# Fitting a helical minibinder to tail completion protein gp17

A surface rich in alanine and glycine gives a binder little to hold. The site in question on tail completion protein gp17 was mostly helical and made largely of these small residues, with a leucine, a tyrosine and a few positively charged side chains among them. The chemical problem was to cover a low, nonpolar surface while accommodating the charges beside it.

The target sequence: MEEDLRALLIADAGVAAAVAARVSWGGRPQGSDLPAILLHLVARPGAHLLDGPSGLVESRVQVDCWGRTYAGAKLAARAAERALDGFGRVGSGVIGGTRFQGIFRIVSRDMSEARIVDGGDVVEQLFATSMDFSIRHQEEP

The starting minibinder, 67 residues long: SPEFWEAFREFAEDSIEDFFDDEEDQEELLERLDELFDEFENDDDFAEARAKIFAKFIKLVDEFLNN

Modelled complex:
Amino acid sequence: MEEDLRALLIADAGVAAAVAARVSWGGRPQGSDLPAILLHLVARPGAHLLDGPSGLVESRVQVDCWGRTYAGAKLAARAAERALDGFGRVGSGVIGGTRFQGIFRIVSRDMSEARIVDGGDVVEQLFATSMDFSIRHQEEP
Amino acid sequence: SPEFWEAFREFAEDSIEDFFDDEEDQEELLERLDELFDEFENDDDFAEARAKIFAKFIKLVDEFLNN
């Protein structure tokens, strides 16, 4: 699922314009350009997975869109939301080995991070829009 | 890639409408957006043009948010 969700995002025209291929799981590379998207699996489906014929799984993914400005973060987040929200409700929903049955946004929040140097001065302020998505998916036969 | 430019234009116009309530600001931003598309629509280096137009659009939106 993870690789195919990343591929979905990178294939989207708006996301590619905003972040190119800067979509990564877990954490961003040091010194990477912004805007960029970070993906985090918030809940693992294994404890709730039914060993049944459908194989349907519901995962919760946190999508963090970082920018050097507030506008950069918000626009990257908007592009990601447009790519993800409602995906799989119309059409096949298949990306690689994953069939997406539906993706929808649960919540959105703004964040910021300040880098402080000796003396307490703020050297850099980064902005993020963080969104949680519910993702219904199954392995493609 | 006419499909990309049309999709990005729709995205940018919708974003302007969502972020700004003032009709005068929206109209000015939409005109400046049209100028950006005219600048890049004929660029043969699609990947580079795509990155440049988005960076300029971010800067444009940021200017209006901080005014």
């Amino acid at each position: 699922m993870e690789e195919d969700l990343r591929a979905l995002l990178i294939a989207d025209a708006g996301v590619a314009a905003a972040v190119a291929a800067r979509v990564s799981w877990g954490g961003r590379p040091q010194g990477s350009d912004l805007p960029a998207i970070l993906l985090h699996l918030v809940a693992r489906p294994g404890a709730h997975l039914l060993d049944g014929p459908s194989g349907l799984v519901e995962s919760r993914v946190q999508v963090d869109c970082w920018g050097r400005t507030y506008a950069g973060a918000k626009l990257a987040a908007r592009a990601a939301e447009r790519a993800l929200d409602g995906f799989g409700r119309v059409g096949s929903g298949v990306i690689g080995g994953t069939r997406f049955q539906g993706i929808f946004r649960i919540v959105s929040r703004d964040m910021s991070e300040a880098r402080i140097v000796d003396g307490g001065d703020v050297v850099e302020q980064l902005f993020a829009t963080s969104m949680d998505f519910s993702i219904r998916h199954q392995e493609e036969p | 890639s006419p499909e990309f430019w049309e999709a990005f234009r729709e995205f940018a116009e919708d974003s302007i409408e969502d972020f700004f309530d003032d009709e005068e600001d929206q109209e000015e931003l939409l005109e400046r957006l049209d100028e950006l598309f005219d600048e890049f629509e004929n660029d043969d280096d699609f990947a580079e043009a795509r990155a440049k137009i988005f960076a300029k659009f971010i800067k444009l939106v940021d200017e209006f948010l901080n005014n």

Every structure and binding outcome here was predicted by computation, and none was measured. A script chose the mutations, and each variant was built on the running best, which at first was the starting design.

## Binder helices 1 and 3

The first variant paired F57→S with I58→F in binder helix 3, and it weakened predicted binding. Neither it nor the starting design could be placed reliably on the target, so contacts could not explain the result or separate the two mutations. Both were dropped.

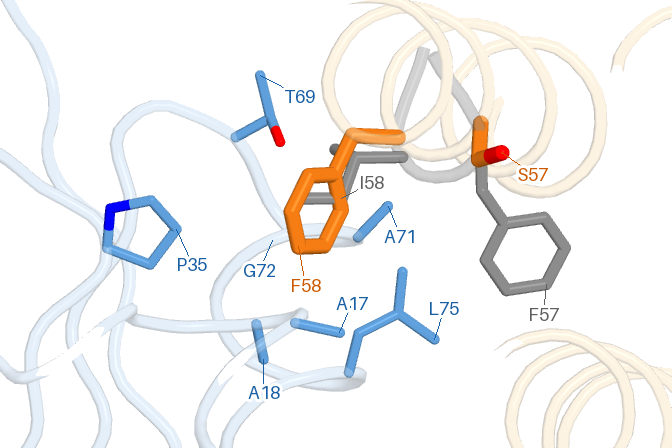
Binder mutations I58→F and F57→S near target A71, G72 and L75, with old side chains in gray, new ones in orange and target residues in blue. These views use one predicted model apiece and draw its polar contacts as dashes; the discussion ignores those that don't recur across predictions.

The likely effect of F11→K, in binder helix 1, was weaker binding. A flexible, positively charged side chain replaced an aromatic ring, but with no trustworthy model of either complex, the cause stayed open. The starting design remained the running best.

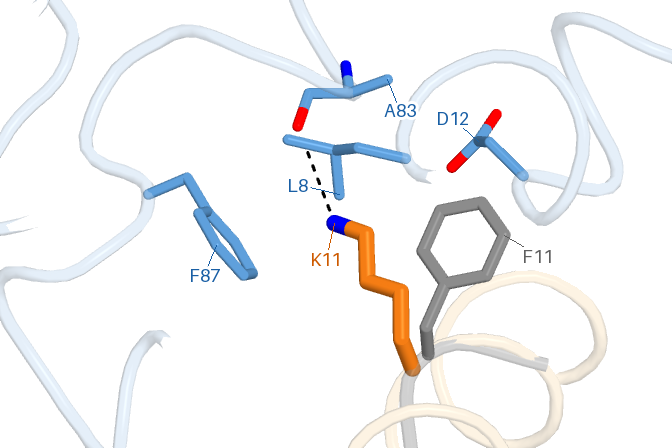
Binder mutation F11→K with target L8, D12, A83 and F87, the old binder overlaid on the new pose.

The combination of S15→F, R50→K and F54→L came out about level with the running best in the prediction. It added a ring to helix 1, removed one from helix 3 and preserved the positive charge at position 50. The binder's placement was still uncertain, and none of the three was kept.

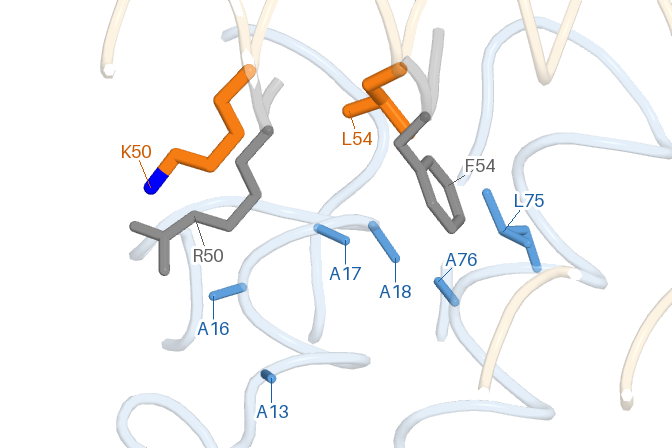
Binder mutations F54→L and R50→K near target A13, A16, A17, A18 and L75.

I'd call F8→N with F57→G a predicted loser for binding. Each removed a large hydrophobic side chain, and both asparagine and glycine tend to destabilize helices. The binder's own fold may have suffered, though no dependable contacts were available to interpret. The pair was discarded.

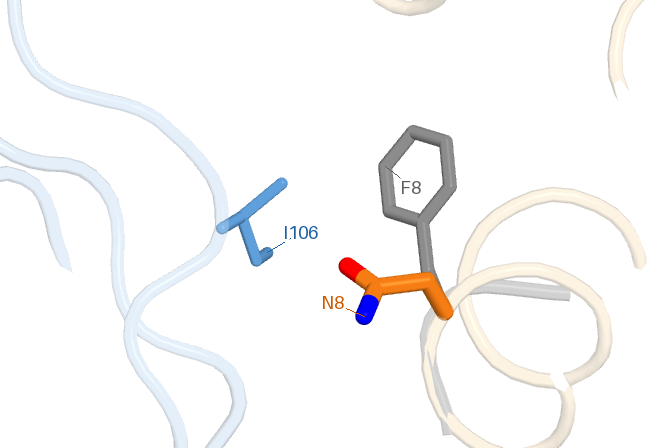
Binder mutation F8→N beside target I106, with the old binder overlaid on the new pose.

Together, F19→T, F54→L and I58→L were expected to weaken the complex. Two rings gave way to smaller side chains, while position 58 kept its size and changed its branching. Again no clear binding arrangement emerged to explain the outcome, and the starting design stayed in place.

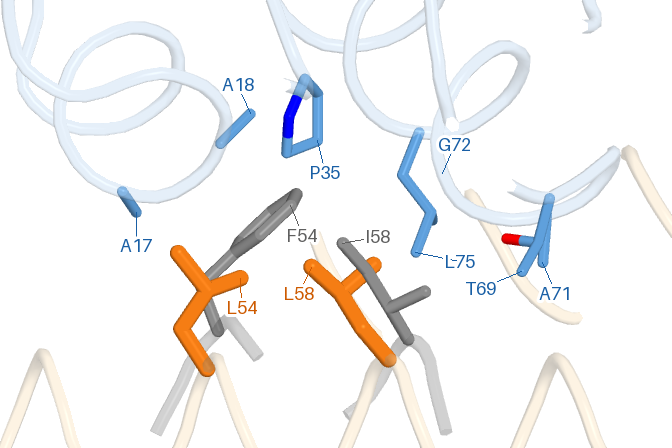
Binder mutations I58→L and F54→L near target A17, A18, A71, G72 and L75.

With I58→V alone, predicted affinity increased, and this variant became the running best. The binder now had a well-defined position, with V58 resting against target A71, G72 and L75. Valine is one carbon smaller than isoleucine, which plausibly let helix 3 approach this low stretch of the target more closely. The earlier variants with leucine or phenylalanine here fitted that reading, although both carried other mutations.

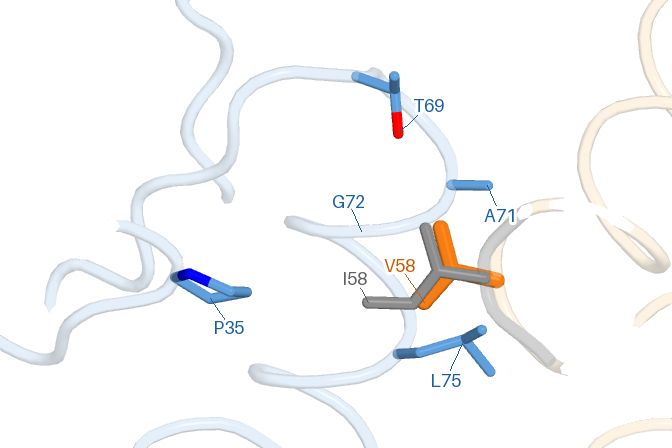
Binder mutation I58→V among target P35, T69, A71, G72 and L75.

## The target helix from K74 to R82

The mutation F11→I greatly weakened predicted binding. In the running best, binder F11 lay across target G14, L75, R78, A79 and R82, and with isoleucine there the complex lost its reliable placement. A broad ring can cover small residues and lean on the hydrocarbon stems of arginines, a job that the shorter, branched isoleucine probably could not do. F11 stayed.

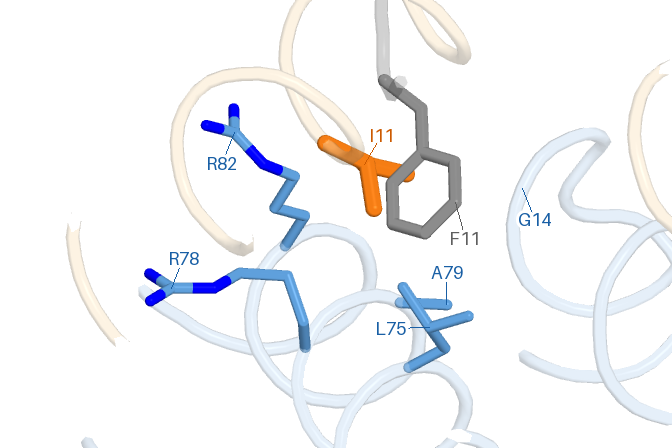
Binder mutation F11→I with target G14, L75, R78, A79 and R82.

After D14→E in helix 1, binding was likely neither stronger nor weaker. Binder D14 had pressed against target R82 and formed a salt bridge with it. The longer glutamate bridged to both R78 and R82 but gave up the close packing, so gain and loss may have cancelled. Aspartate was retained.

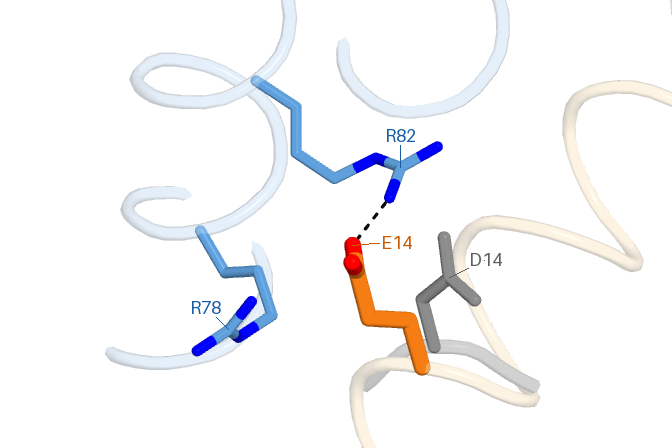
Binder mutation D14→E beside target R78 and R82.

The variant carrying F19→L and F57→L was a computed improvement on the running best, and both mutations went forward. Binder residue 19 shifted from target K74 and L75 to R78, while residue 57 stayed against L75. Elsewhere, binder S15 gained a hydrogen bond and packing with R78, and binder F4 lost touch with target A17. The smaller side chains may have let helix 1 settle around R78, but this variant alone could not apportion the credit.

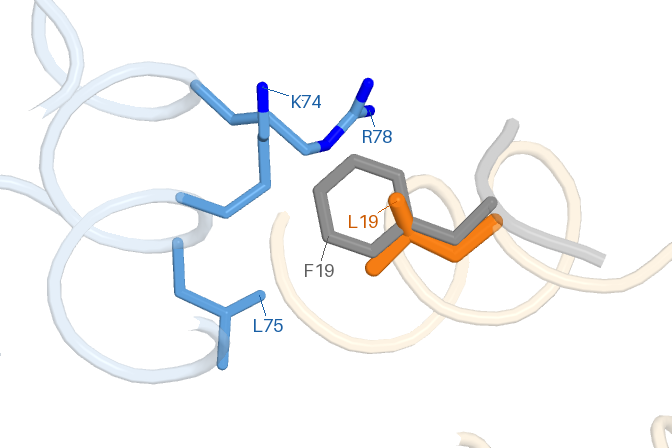
Binder mutation F19→L near target K74, L75 and R78.

## The two ends of binder helix 3

I'd call the trio of A47→Q, R50→M and L65→M a predicted winner, and it became the running best. Binder A47 had made no lasting contact, whereas Q47 hydrogen-bonded to the backbone of target A16. Binder R50 had lain against A16 and A17, and M50 lay against A13 and A17. At the helix's far end, M65 reached target A71 as well as the Y70 that leucine had touched.

Binder F4 also gained contacts with target A11, D12 and A16. Flexible, uncharged methionine seemed a natural partner for alanine methyl groups, but the benefit could only be assigned to the three mutations together.

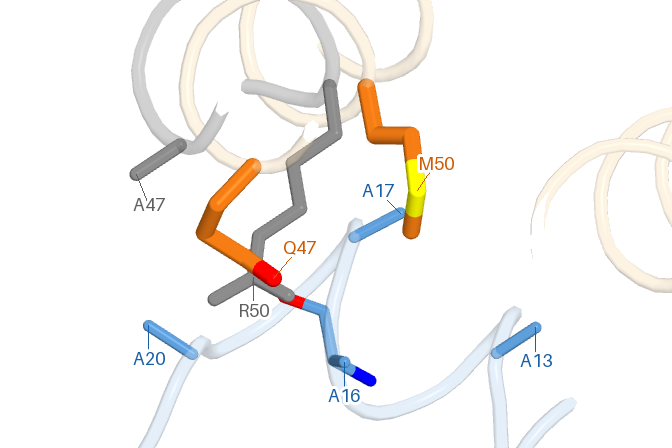
Binder mutations R50→M and A47→Q near target A13, A16, A17 and A20.

## Binder helix 1 opposite target R82

Tried on this newer background, F11→I was expected to weaken the complex severely, and it was rejected. Isoleucine still touched target A79 and R82 but no longer reached G14 or R78. Binder F4 lost target A11 and A16, and binder D14 lost its packing against R82. A new salt bridge from binder E10 to R82 and a contact from binder F54 to target P35 did not compensate. The ring's ability to span separate target helices appeared to matter more than hydrophobicity alone.

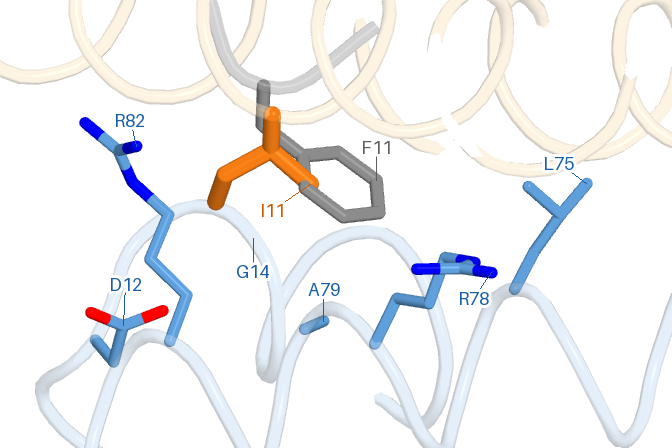
Binder mutation F11→I among target D12, G14, L75, R78, A79 and R82.

With E10→Q, modelled affinity roughly matched the running best. Binder E10 had only grazed target R82, and glutamine made no consistent contact with the target. A charge so marginal to the interface probably contributed little, even with an arginine nearby. The mutation was not carried forward.

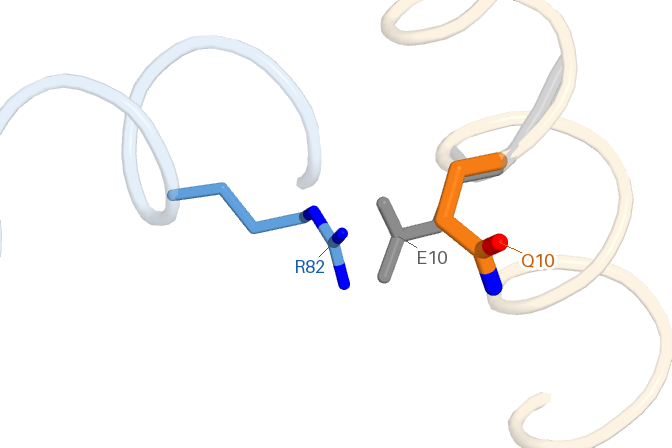
Binder mutation E10→Q beside target R82.

The mutation D14→W weakened computed binding. Tryptophan lay against target R78 and R82 but could not replace aspartate's salt bridge to R82. Its neighbours changed too: binder F11 lost R82, and S15 lost its hydrogen bond and packing with R78, although L19 gained target L75. Since glutamate had been tolerated here, the missing charge, the added bulk or both were plausible causes. D14 stayed.

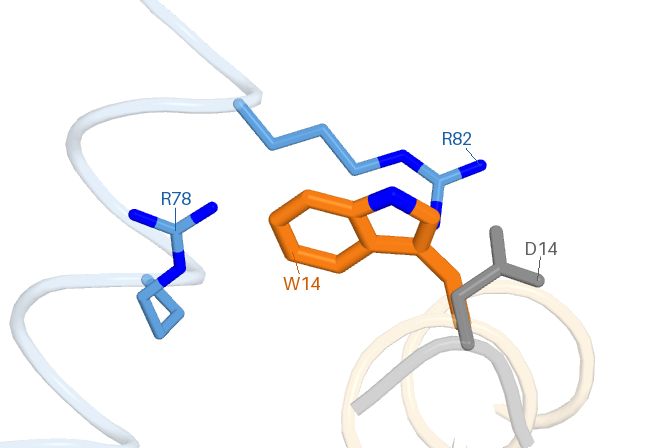
Binder mutation D14→W with target R78 and R82.

## The middle of binder helix 3

The reversion L57→F likely left binding neither stronger nor weaker, and leucine was kept. Both side chains rested on target L75, though with phenylalanine binder M50 lost its contact with target A13. This suggested that the earlier gain from F19→L and F57→L owed more to position 19, with the caveat that the background had since changed.

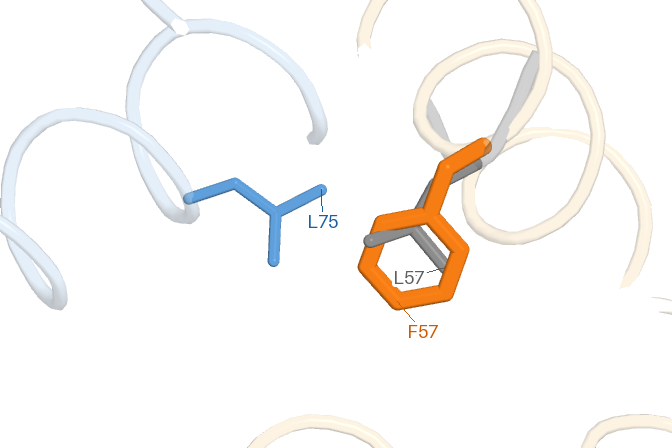
Binder mutation L57→F beside target L75.

The pair A51→L and L57→V was a predicted regression from the running best. Binder A51 had only brushed target A17, and leucine made fuller contact with A17 and A20. Valine at 57, however, scarcely reached L75, while binder F4 lost target A11 and M50 lost A13. Bulk at 51 may have propped the helix away, or 57 may have become too short. Neither mutation was kept.

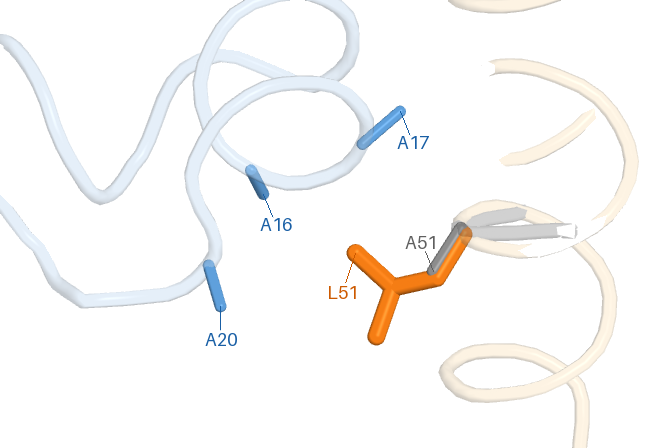
Binder mutation A51→L near target A16, A17 and A20.

## Around the rim of the interface

I'd call F4→L, near the start of helix 1, a winner for predicted binding, and it joined the running best. Binder F4 had touched target A11, D12, A13 and A16, whereas leucine touched only A13. Binder M50 lost A13, and across the interface binder D62 came to rest against target T69. The local contacts did not explain the gain. Perhaps the smaller side chain let the whole binder sit more comfortably.

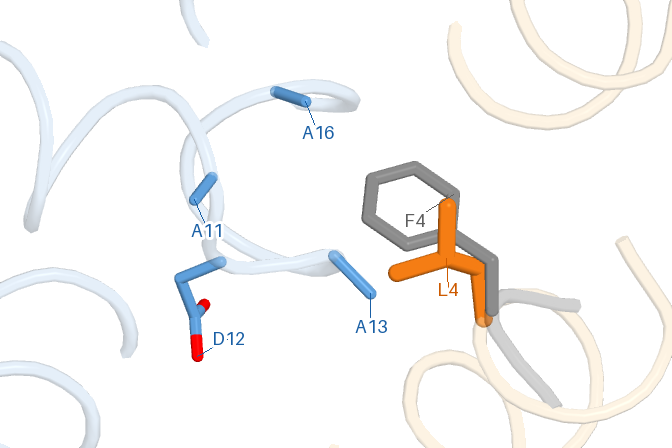
Binder mutation F4→L with target A11, D12, A13 and A16.

The mutation F46→L, in helix 3, was expected to leave the complex essentially unchanged. Neither side chain made sustained contact with the target, so exchanging one hydrophobic residue for another presumably did little to the interface. Binder F46 was retained.

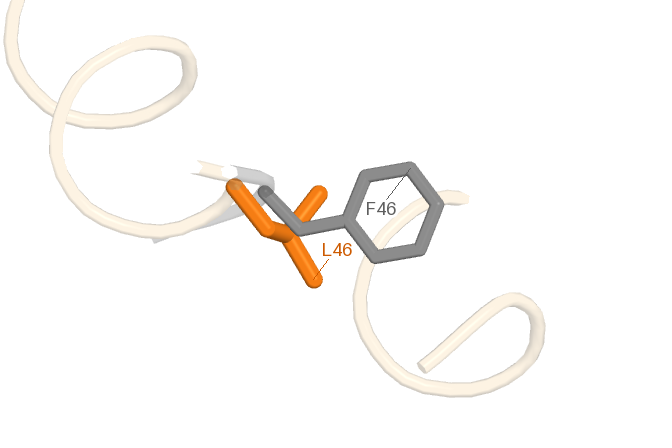
Binder mutation F46→L, with no target residue close enough to be drawn.

With A7→D, S15→G and M65→L, predicted affinity fell below that of the running best, and all three were dropped. Binder A7 had only skimmed target A13. Aspartate formed a salt bridge and a backbone hydrogen bond with R82, but it also sat close to the negatively charged target D12. Glycine at 15 gave up serine's hydrogen bond and packing with R78, leaving faint contact with L75 and R78, and leucine at 65 kept Y70 but lost A71.

Packing also disappeared between binder L4 and target A13, binder F11 and target G14, and binder D14 and target R82. Charge repulsion, a more flexible helix and poorer coverage could each have contributed.

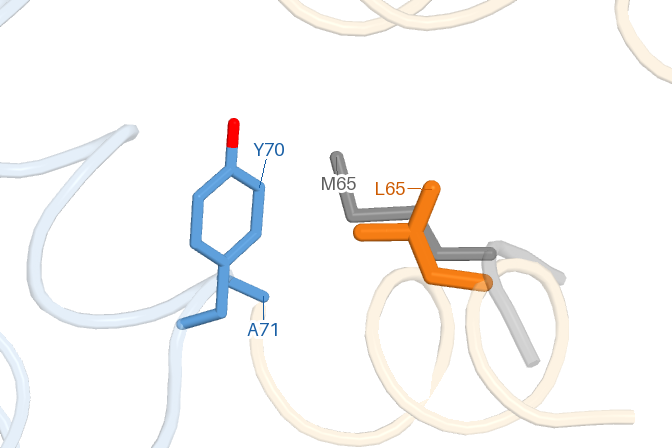
Binder mutation M65→L beside target Y70 and A71.

## The whole interface

The best design overall was the one completed by F4→L, which also carried F19→L, A47→Q, R50→M, F57→L, I58→V and L65→M. It was predicted to bind far better than the starting design, with a confidently modelled interface.

Its sequence: SPELWEAFREFAEDSIEDLFDDEEDQEELLERLDELFDEFENDDDFQEAMAKIFAKLVKLVDEFMNN

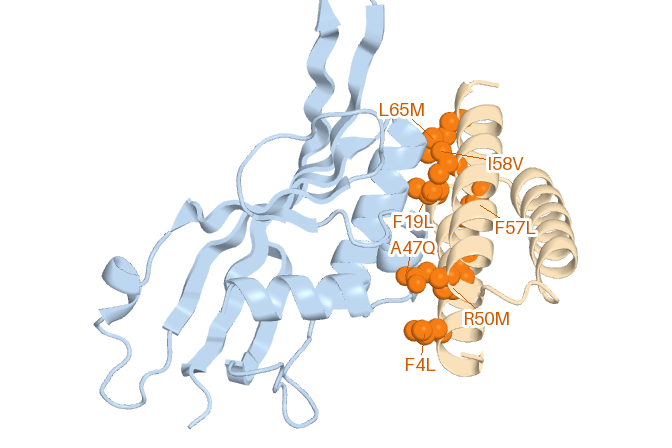
The final complex, with the target in pale blue, the binder in pale orange and the side chains that differ from the start as orange spheres.

On binder helix 1, the predictions favored phenylalanine at 11, spanning target G14, R78, A79 and R82. Around it they favored partners for the arginines: an acid at 14 for R82, a hydrogen-bonding serine at 15, and probably leucine at 19 against R78. Binder D18, never varied, also formed a salt bridge with R78.

Over the target's alanines and glycines, the predictions favored nonpolar side chains of fitting size. These were valine at binder position 58 against target A71, G72 and L75, and leucine at 4 against A13, with either leucine or phenylalanine at 57 reaching L75. Binder M50 and M65 covered the two ends of the site, though their support came only from combined mutations. Binder F8, F54 and V61 added further packing but were never tested alone.

The clearest things to avoid were replacing the ring at 11 and putting tryptophan in place of the acid at 14. More tentatively, the predictions argued against extra bulk at 51, a short side chain at 57, glycine at 15 and a negative charge next to target D12.